The starting design was a 74-residue minibinder that laid two helices against its target, a DUF2795 domain-containing protein from Micromonosporaceae. Every structure and binding outcome described here was computed, and none was measured.

Target sequence: MAGELSGEDLETRLDALFIGEERLSVAEIRRRAVAEDMSPGLLLCIDALPEGEYAQDEVLDAVRTHAETTPPS

Starting binder sequence: SEPIRFYKEKMERIRRMIRELEREAERLAGEEGAEAEREYTLMEIAALRRNLGYLDEDLRELKREERSGRFRNQ

Folding the sequences together gives this model.
Amino acid sequence: MAGELSGEDLETRLDALFIGEERLSVAEIRRRAVAEDMSPGLLLCIDALPEGEYAQDEVLDAVRTHAETTPPS
Amino acid sequence: SEPIRFYKEKMERIRRMIRELEREAERLAGEEGAEAEREYTLMEIAALRRNLGYLDEDLRELKREERSGRFRNQ
């Protein structure tokens, strides 16, 4: 799934999840990500988050860390 | 109802993505040097299956609430 795990589009896509809220539980982030039709790679990253509440920048950081471990093509 | 249709549409979309990724994983199984990419694809499939389960649970709860609302409005 090219593109969604890196770059400036990722930050914009994640901003959409946090409309109206500064922090969301993992369950709510997941629900919003599905509603926004986010990619399997993004859903995998969200599933890896420990239970808790997260801000947009914390989710962005987690996704970027996951992208660094993406297998070479 | 509209919320039920929403959940069903999202579940079907996820099922479609799973089928596509399963075909990709099968292709990668036949490719030399693609073991890591295949493993990642399998992890994506597992995540989609978990989300499918979450949606199913939400849908079941929604249906229960609609039934309870009918009984409790007497």

On the binder's first helix, Phe6, Lys10 and Ile14 covered target Val34 and Ala35, Lys10 and Arg13 formed salt bridges with target Asp37, and Met17 and Leu21 rested on target Pro40. On the second helix, Tyr40, Met43 and Ala47 gathered around target Leu44, while Glu44 and Leu48 also met target Pro40. Further along, binder Arg50 and Asn51 engaged target Asp47, and binder Tyr54, Leu55 and Asp58 faced target Arg30, Val34 and Arg31, respectively. Each round made one substitution in the current lead, the best design up to that point.

Round 1 changed binder Glu65 to Leu, and the variant ranked far worse. Glu65, on the second helix, had no steady contact with the target, yet with leucine there the binder could not be placed with confidence. The contacts did not explain this result.

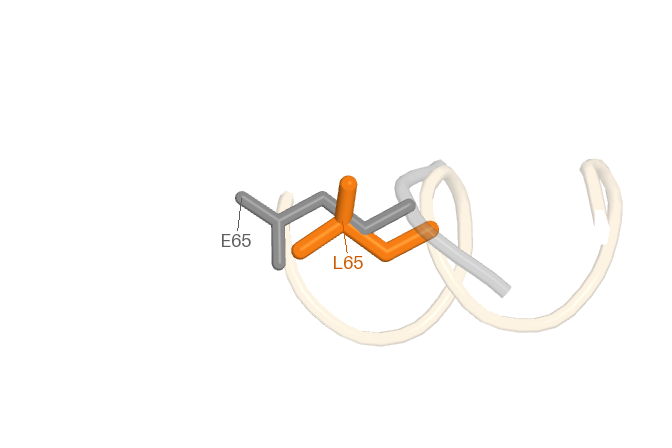
Binder Glu65 to Leu, with no target residue near enough to draw; close-ups show the old side chain in gray, the new one in orange and target residues in blue. Only one of the repeated predictions is pictured each time, with dashes for its possible hydrogen bonds; the text goes by what most predictions agree on, which may be fewer bonds.

In round 2, binder Lys10 to Leu gave a much poorer predicted binder. The lysine had packed against target Ala35, hydrogen-bonded to its backbone and paired with target Asp37. Leucine can offer packing but neither polar interaction, which may be why no reliable pose emerged.

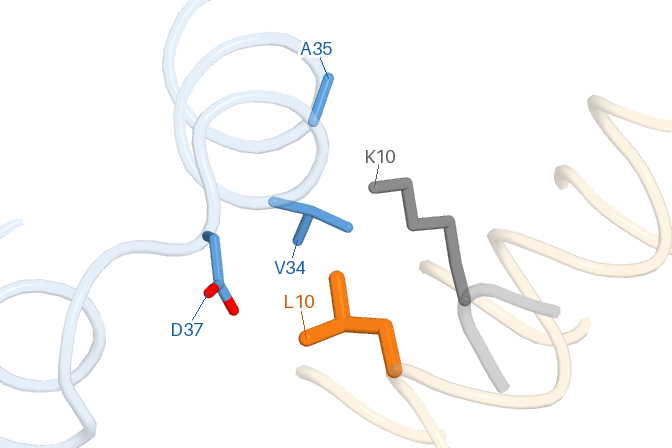
Binder Lys10 to Leu, with target Val34, Ala35 and Asp37.

Binder Ala47 to Thr, in round 3, was predicted to destabilize the complex severely. Alanine's methyl group had sat against target Leu44, whereas the variant had no convincing placement. Threonine is larger, branches next to the backbone and suits helices less well, so crowding or helix strain could have been responsible.

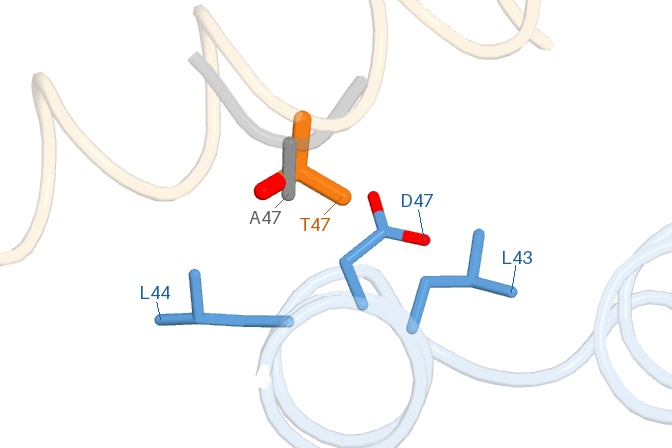
Binder Ala47 to Thr, beside target Leu43, Leu44 and Asp47.

Round 4 tried binder Leu21 to Val, and predicted affinity was essentially unchanged. Valine touched target Pro40 as leucine had, suggesting that this spot on the first helix could manage with a shorter nonpolar side chain. The substitution was not carried forward.

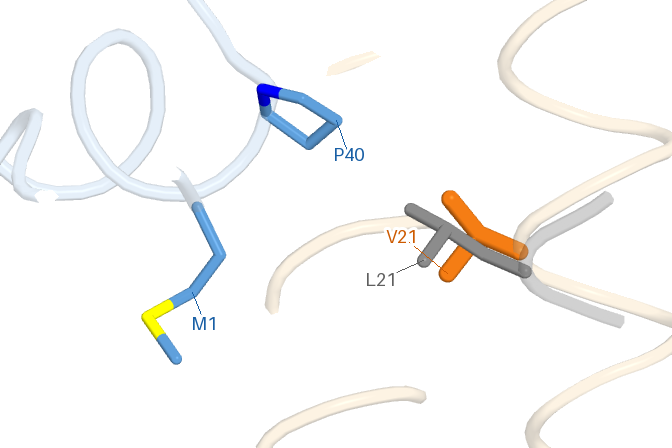
Binder Leu21 to Val, with target Met1 and Pro40.

With binder Lys10 to Glu in round 5, predicted affinity decreased sharply. The modelled complex was too uncertain to read contacts from, but the substitution put a negative charge where lysine had paired with target Asp37, probably causing repulsion. Together with the leucine result, this pointed to a need for lysine's positive, hydrogen-bonding tip.

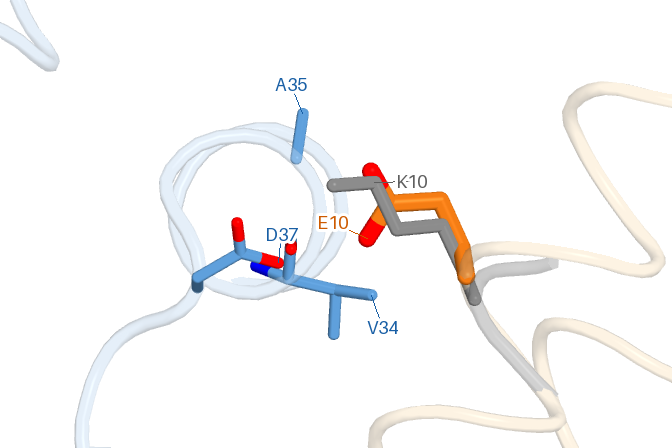
Binder Lys10 to Glu, with target Val34, Ala35 and Asp37.

Round 6, binder Met17 to Ile, ranked far worse. Methionine had lain against the ring of target Pro40, and the isoleucine variant found no dependable fit. Both residues are hydrophobic, so shape was the likelier issue: a long, flexible chain may reach a surface that a shorter, branched one cannot.

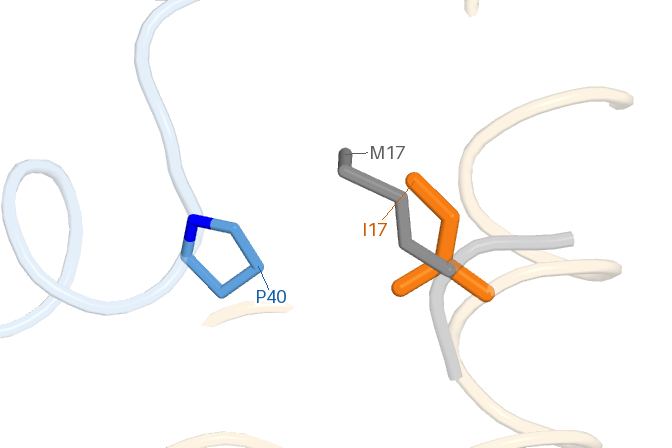
Binder Met17 to Ile, next to target Pro40.

Changing binder Arg50 to Glu in round 7 produced a much poorer predicted binder. Arginine had both packed against target Asp47 and formed a salt bridge with it. With the charge reversed, the binder's position became uncertain, plausibly because two carboxylates would have faced each other.

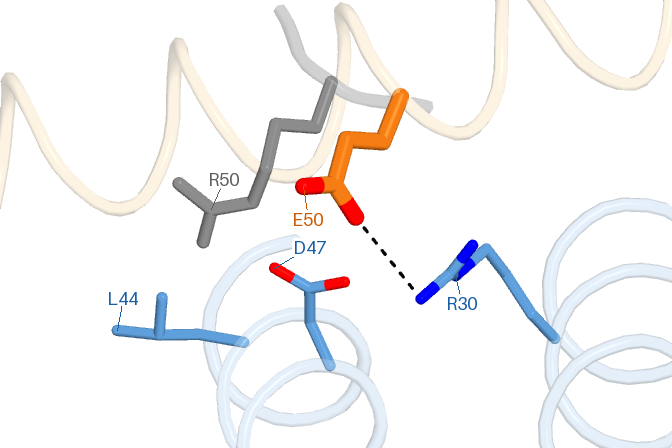
Binder Arg50 to Glu, with target Arg30, Leu44 and Asp47.

In round 8, binder Asp58 to Val was predicted to destabilize the complex greatly. Aspartate had made a salt bridge with target Arg31, and the variant yielded no trustworthy pose. Valine, short and not well suited to a helix, may have removed that interaction without supplying anything in its place.

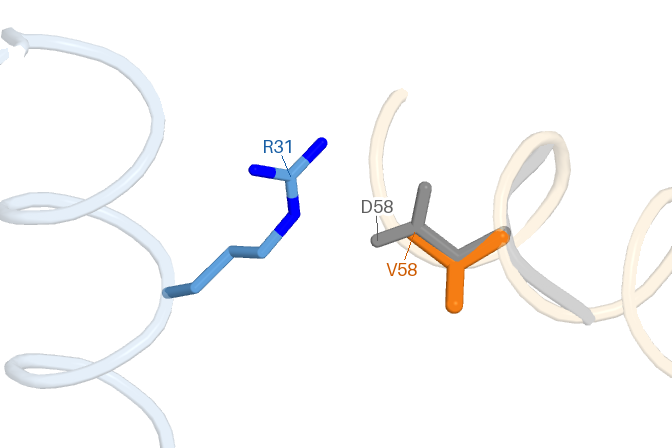
Binder Asp58 to Val, opposite target Arg31.

Round 9 changed binder Glu37 to Ile and ranked about the same. Glu37, on the second helix, had only grazed target Pro72 and Ser73, while isoleucine packed against Ser73. That residue ends the target's chain in a loop, where closer contact may count for little. The starting design remained the current lead.

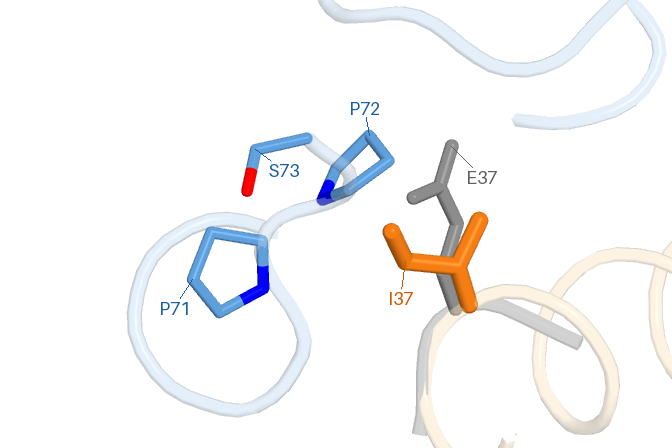
Binder Glu37 to Ile, near target Pro71, Pro72 and Ser73.

Binder Ala47 to Gln followed in round 10, and predicted affinity decreased steeply. Where alanine had fitted against target Leu44, glutamine left the complex without a credible arrangement. Glutamine is comfortable in helices, so added bulk or polarity offered a better shared explanation than helix strain for this result and the threonine one.

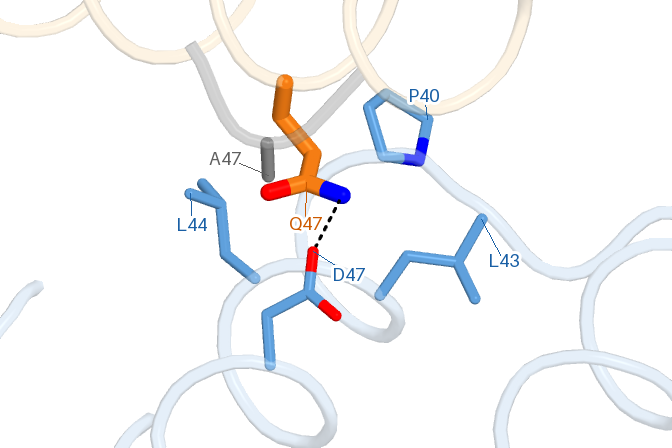
Binder Ala47 to Gln, with target Pro40, Leu43, Leu44 and Asp47.

In round 11, binder Asp58 to Tyr ranked far better. The salt bridge with target Arg31 gave way to packing between the tyrosine and that same arginine. An aromatic ring can lie along arginine's long side chain and interact favorably with its flat, charged end, which could explain why tyrosine helped where valine had not. The salt bridge itself was evidently replaceable. This variant became the current lead, and Tyr58 was carried forward.

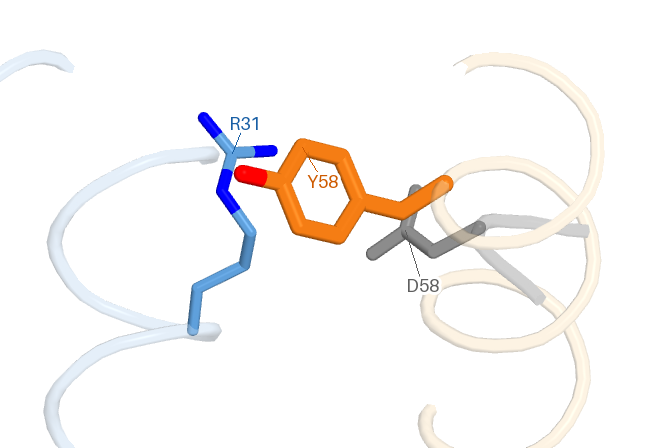
Binder Asp58 to Tyr, opposite target Arg31.

Round 12 took binder Leu48 to Trp, giving a far poorer predicted binder than the new lead. Leucine had rested on target Pro40 in the middle of the interface, and the tryptophan variant could not be positioned reliably. Its large, rigid ring system probably had too little room there.

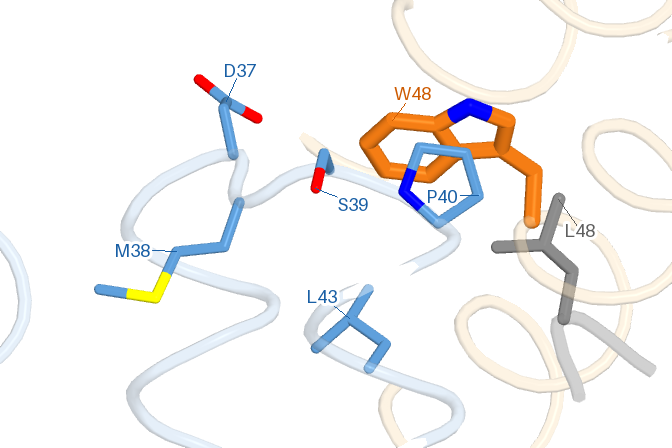
Binder Leu48 to Trp, with target Asp37, Met38, Ser39, Pro40 and Leu43.

Binder Tyr54 to Phe, in round 13, left predicted affinity about level. Phenylalanine kept the packing against target Arg30, and binder Ala47 picked up a contact with target Asp47. Tyrosine's hydroxyl therefore seemed dispensable, but removing it brought no clear benefit, and the current lead kept Tyr54.

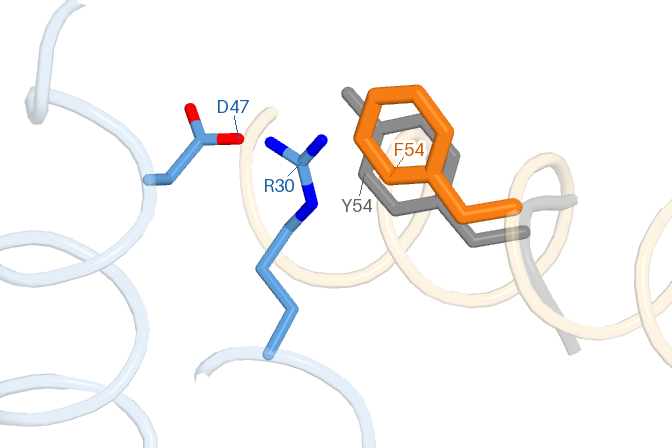
Binder Tyr54 to Phe, with target Arg30 and Asp47.

In round 14, binder Glu37 to Lys made no appreciable difference to the ranking. In the current lead, glutamate lay against target Ser73, which lysine only brushed. Acidic, hydrophobic and basic residues had now fared alike here, suggesting that the position contributed little. Glu37 stayed.

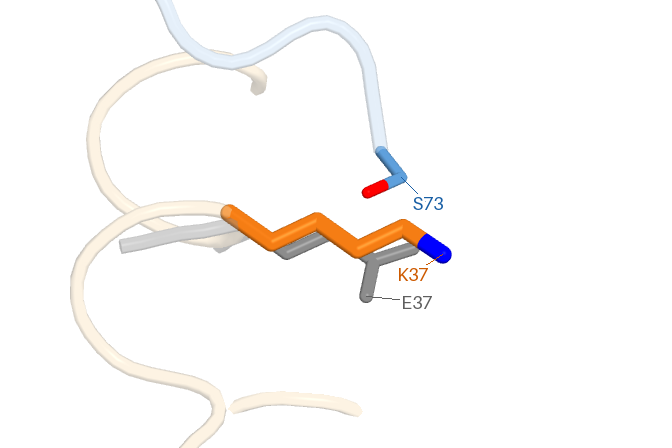
Binder Glu37 to Lys, near target Ser73.

Round 15 changed binder Asn51 to Asp, which was predicted to destabilize the complex strongly. In the current lead, asparagine made only glancing contact with target Arg30, Val34, Leu43 and Asp47, and the variant had no well-defined pose. Because the two side chains are almost the same shape, the likely cause was a negative charge placed near target Asp47 and nonpolar neighbors.

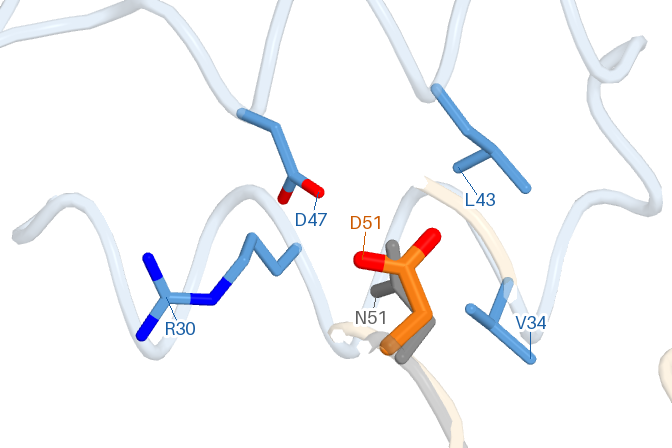
Binder Asn51 to Asp, among target Arg30, Val34, Leu43 and Asp47.

Binder Leu55 to Gln ranked far worse in round 16. Glutamine still packed against target Val34, and contacts even appeared elsewhere, including a hydrogen bond from binder Arg13 to the backbone of target Met38, although binder Glu44 lost its packing on target Gly41. A polar amide was probably a poor cover for the hydrophobic valine. A contact can persist in a model even when its chemistry has become less suitable.

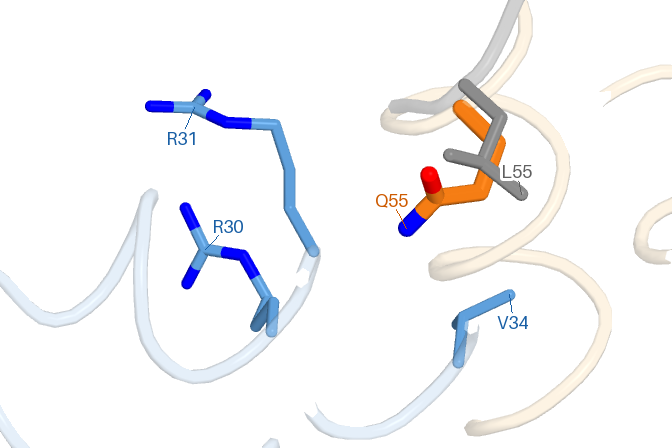
Binder Leu55 to Gln, with target Arg30, Arg31 and Val34.

With binder Asn51 to Ile in round 17, predicted affinity increased. Asparagine's faint contacts were replaced by packing against target Leu43. Nearby, binder Tyr40, Glu44 and Ala47 gained packing on target Pro71, Leu44 and Asp47, respectively. A hydrophobic side chain apparently suited this patch better than either an amide or a carboxylate, and may have helped seat the second helix. The variant, carrying both Ile51 and Tyr58, became the current lead.

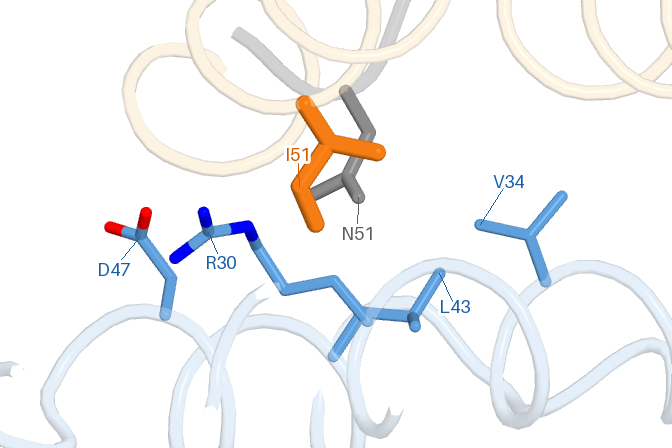
Binder Asn51 to Ile, among target Arg30, Val34, Leu43 and Asp47.

Round 18 tried binder Ala47 to Asn and yielded a poorer predicted binder. Asparagine kept alanine's contacts with target Leu44 and Asp47 and added a hydrogen bond to the backbone of target Leu43. However, binder Met43, Glu44 and Leu48 lost their packing on target Thr70, Leu44 and Leu43, respectively. As with threonine and glutamine, a larger polar residue seemed to disturb a close fit, and the hydrogen bond did not make up for it.

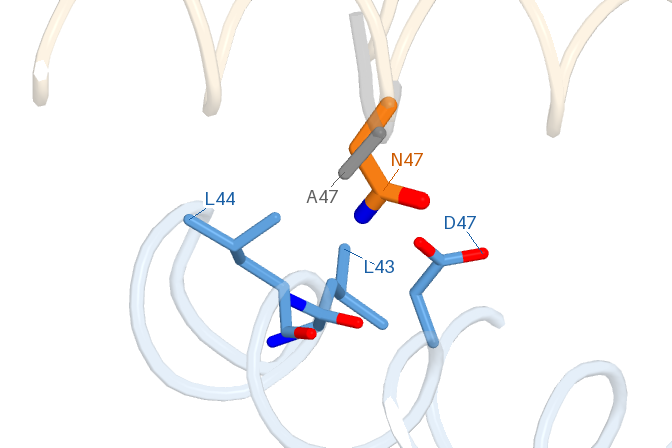
Binder Ala47 to Asn, beside target Leu43, Leu44 and Asp47.

In round 19, binder Glu44 to Met ranked roughly even with the current lead. Methionine preserved the packing on target Pro40 and Leu44 but gave up the hydrogen bond to the backbone of target Gly41. Elsewhere, binder Glu37 gained a hydrogen bond to target Ser73, and binder Met43 lost touch with target Thr70. These changes may have offset one another, or packing may have been what mattered most here. The substitution was not kept.

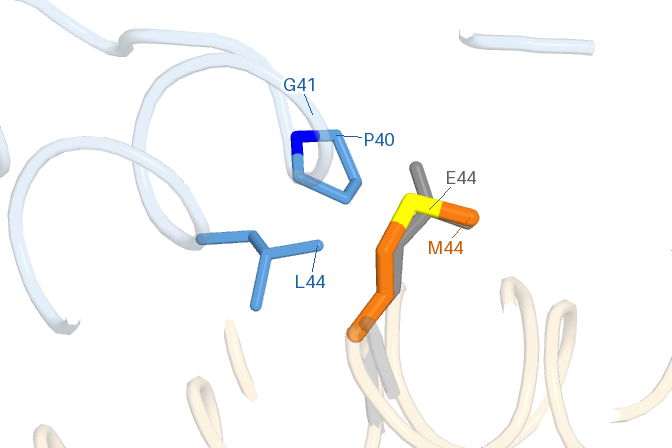
Binder Glu44 to Met, with target Pro40, Gly41 and Leu44.

The best design overall came from round 17 and combined Asp58 to Tyr with Asn51 to Ile. It ranked far better than the starting design, and its interface was predicted with confidence.

Final binder sequence: SEPIRFYKEKMERIRRMIRELEREAERLAGEEGAEAEREYTLMEIAALRRILGYLDEYLRELKREERSGRFRNQ

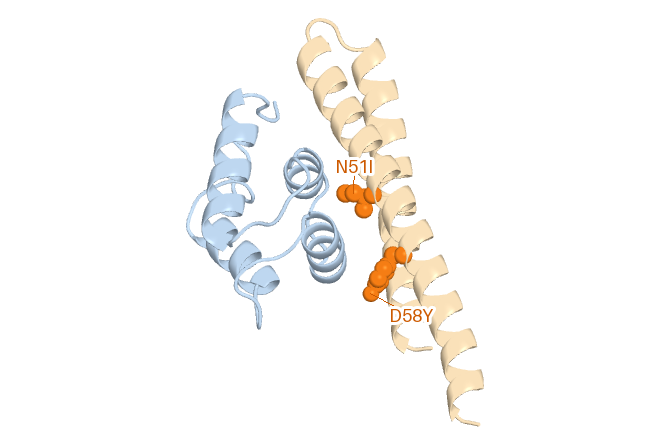
The whole final complex, with the target in pale blue, the binder in pale orange and the substituted side chains, Ile51 and Tyr58, as orange spheres.

Taken together, the predictions favored a binder that covered target Val34, Pro40, Leu43 and Leu44 with closely fitted nonpolar side chains. On the binder, that meant a flexible methionine at position 17, a small alanine at 47, leucines at 48 and 55, and isoleucine at 51. Around this center, they favored positive charges facing the target's aspartates, with binder Lys10 at target Asp37 and binder Arg50 at target Asp47. Aromatic rings suited the target's arginines: binder Tyr58 against Arg31 gave the largest gain, and either tyrosine or phenylalanine at binder position 54 served against Arg30.

Binder positions 21, 37 and 44 tolerated the substitutions tried, while Phe6, Arg13, Ile14, Tyr40 and Met43 made contacts whose importance went untested. Replacing binder Glu65 with leucine was costly despite its lack of steady contacts, so positions off the interface could not be assumed safe. At the interface itself, the predictions argued against acidic residues at binder positions 10, 50 and 51, leucine at 10, extra bulk at 47 or 48, a polar side chain at 55, and short, branched replacements at 17 or 58.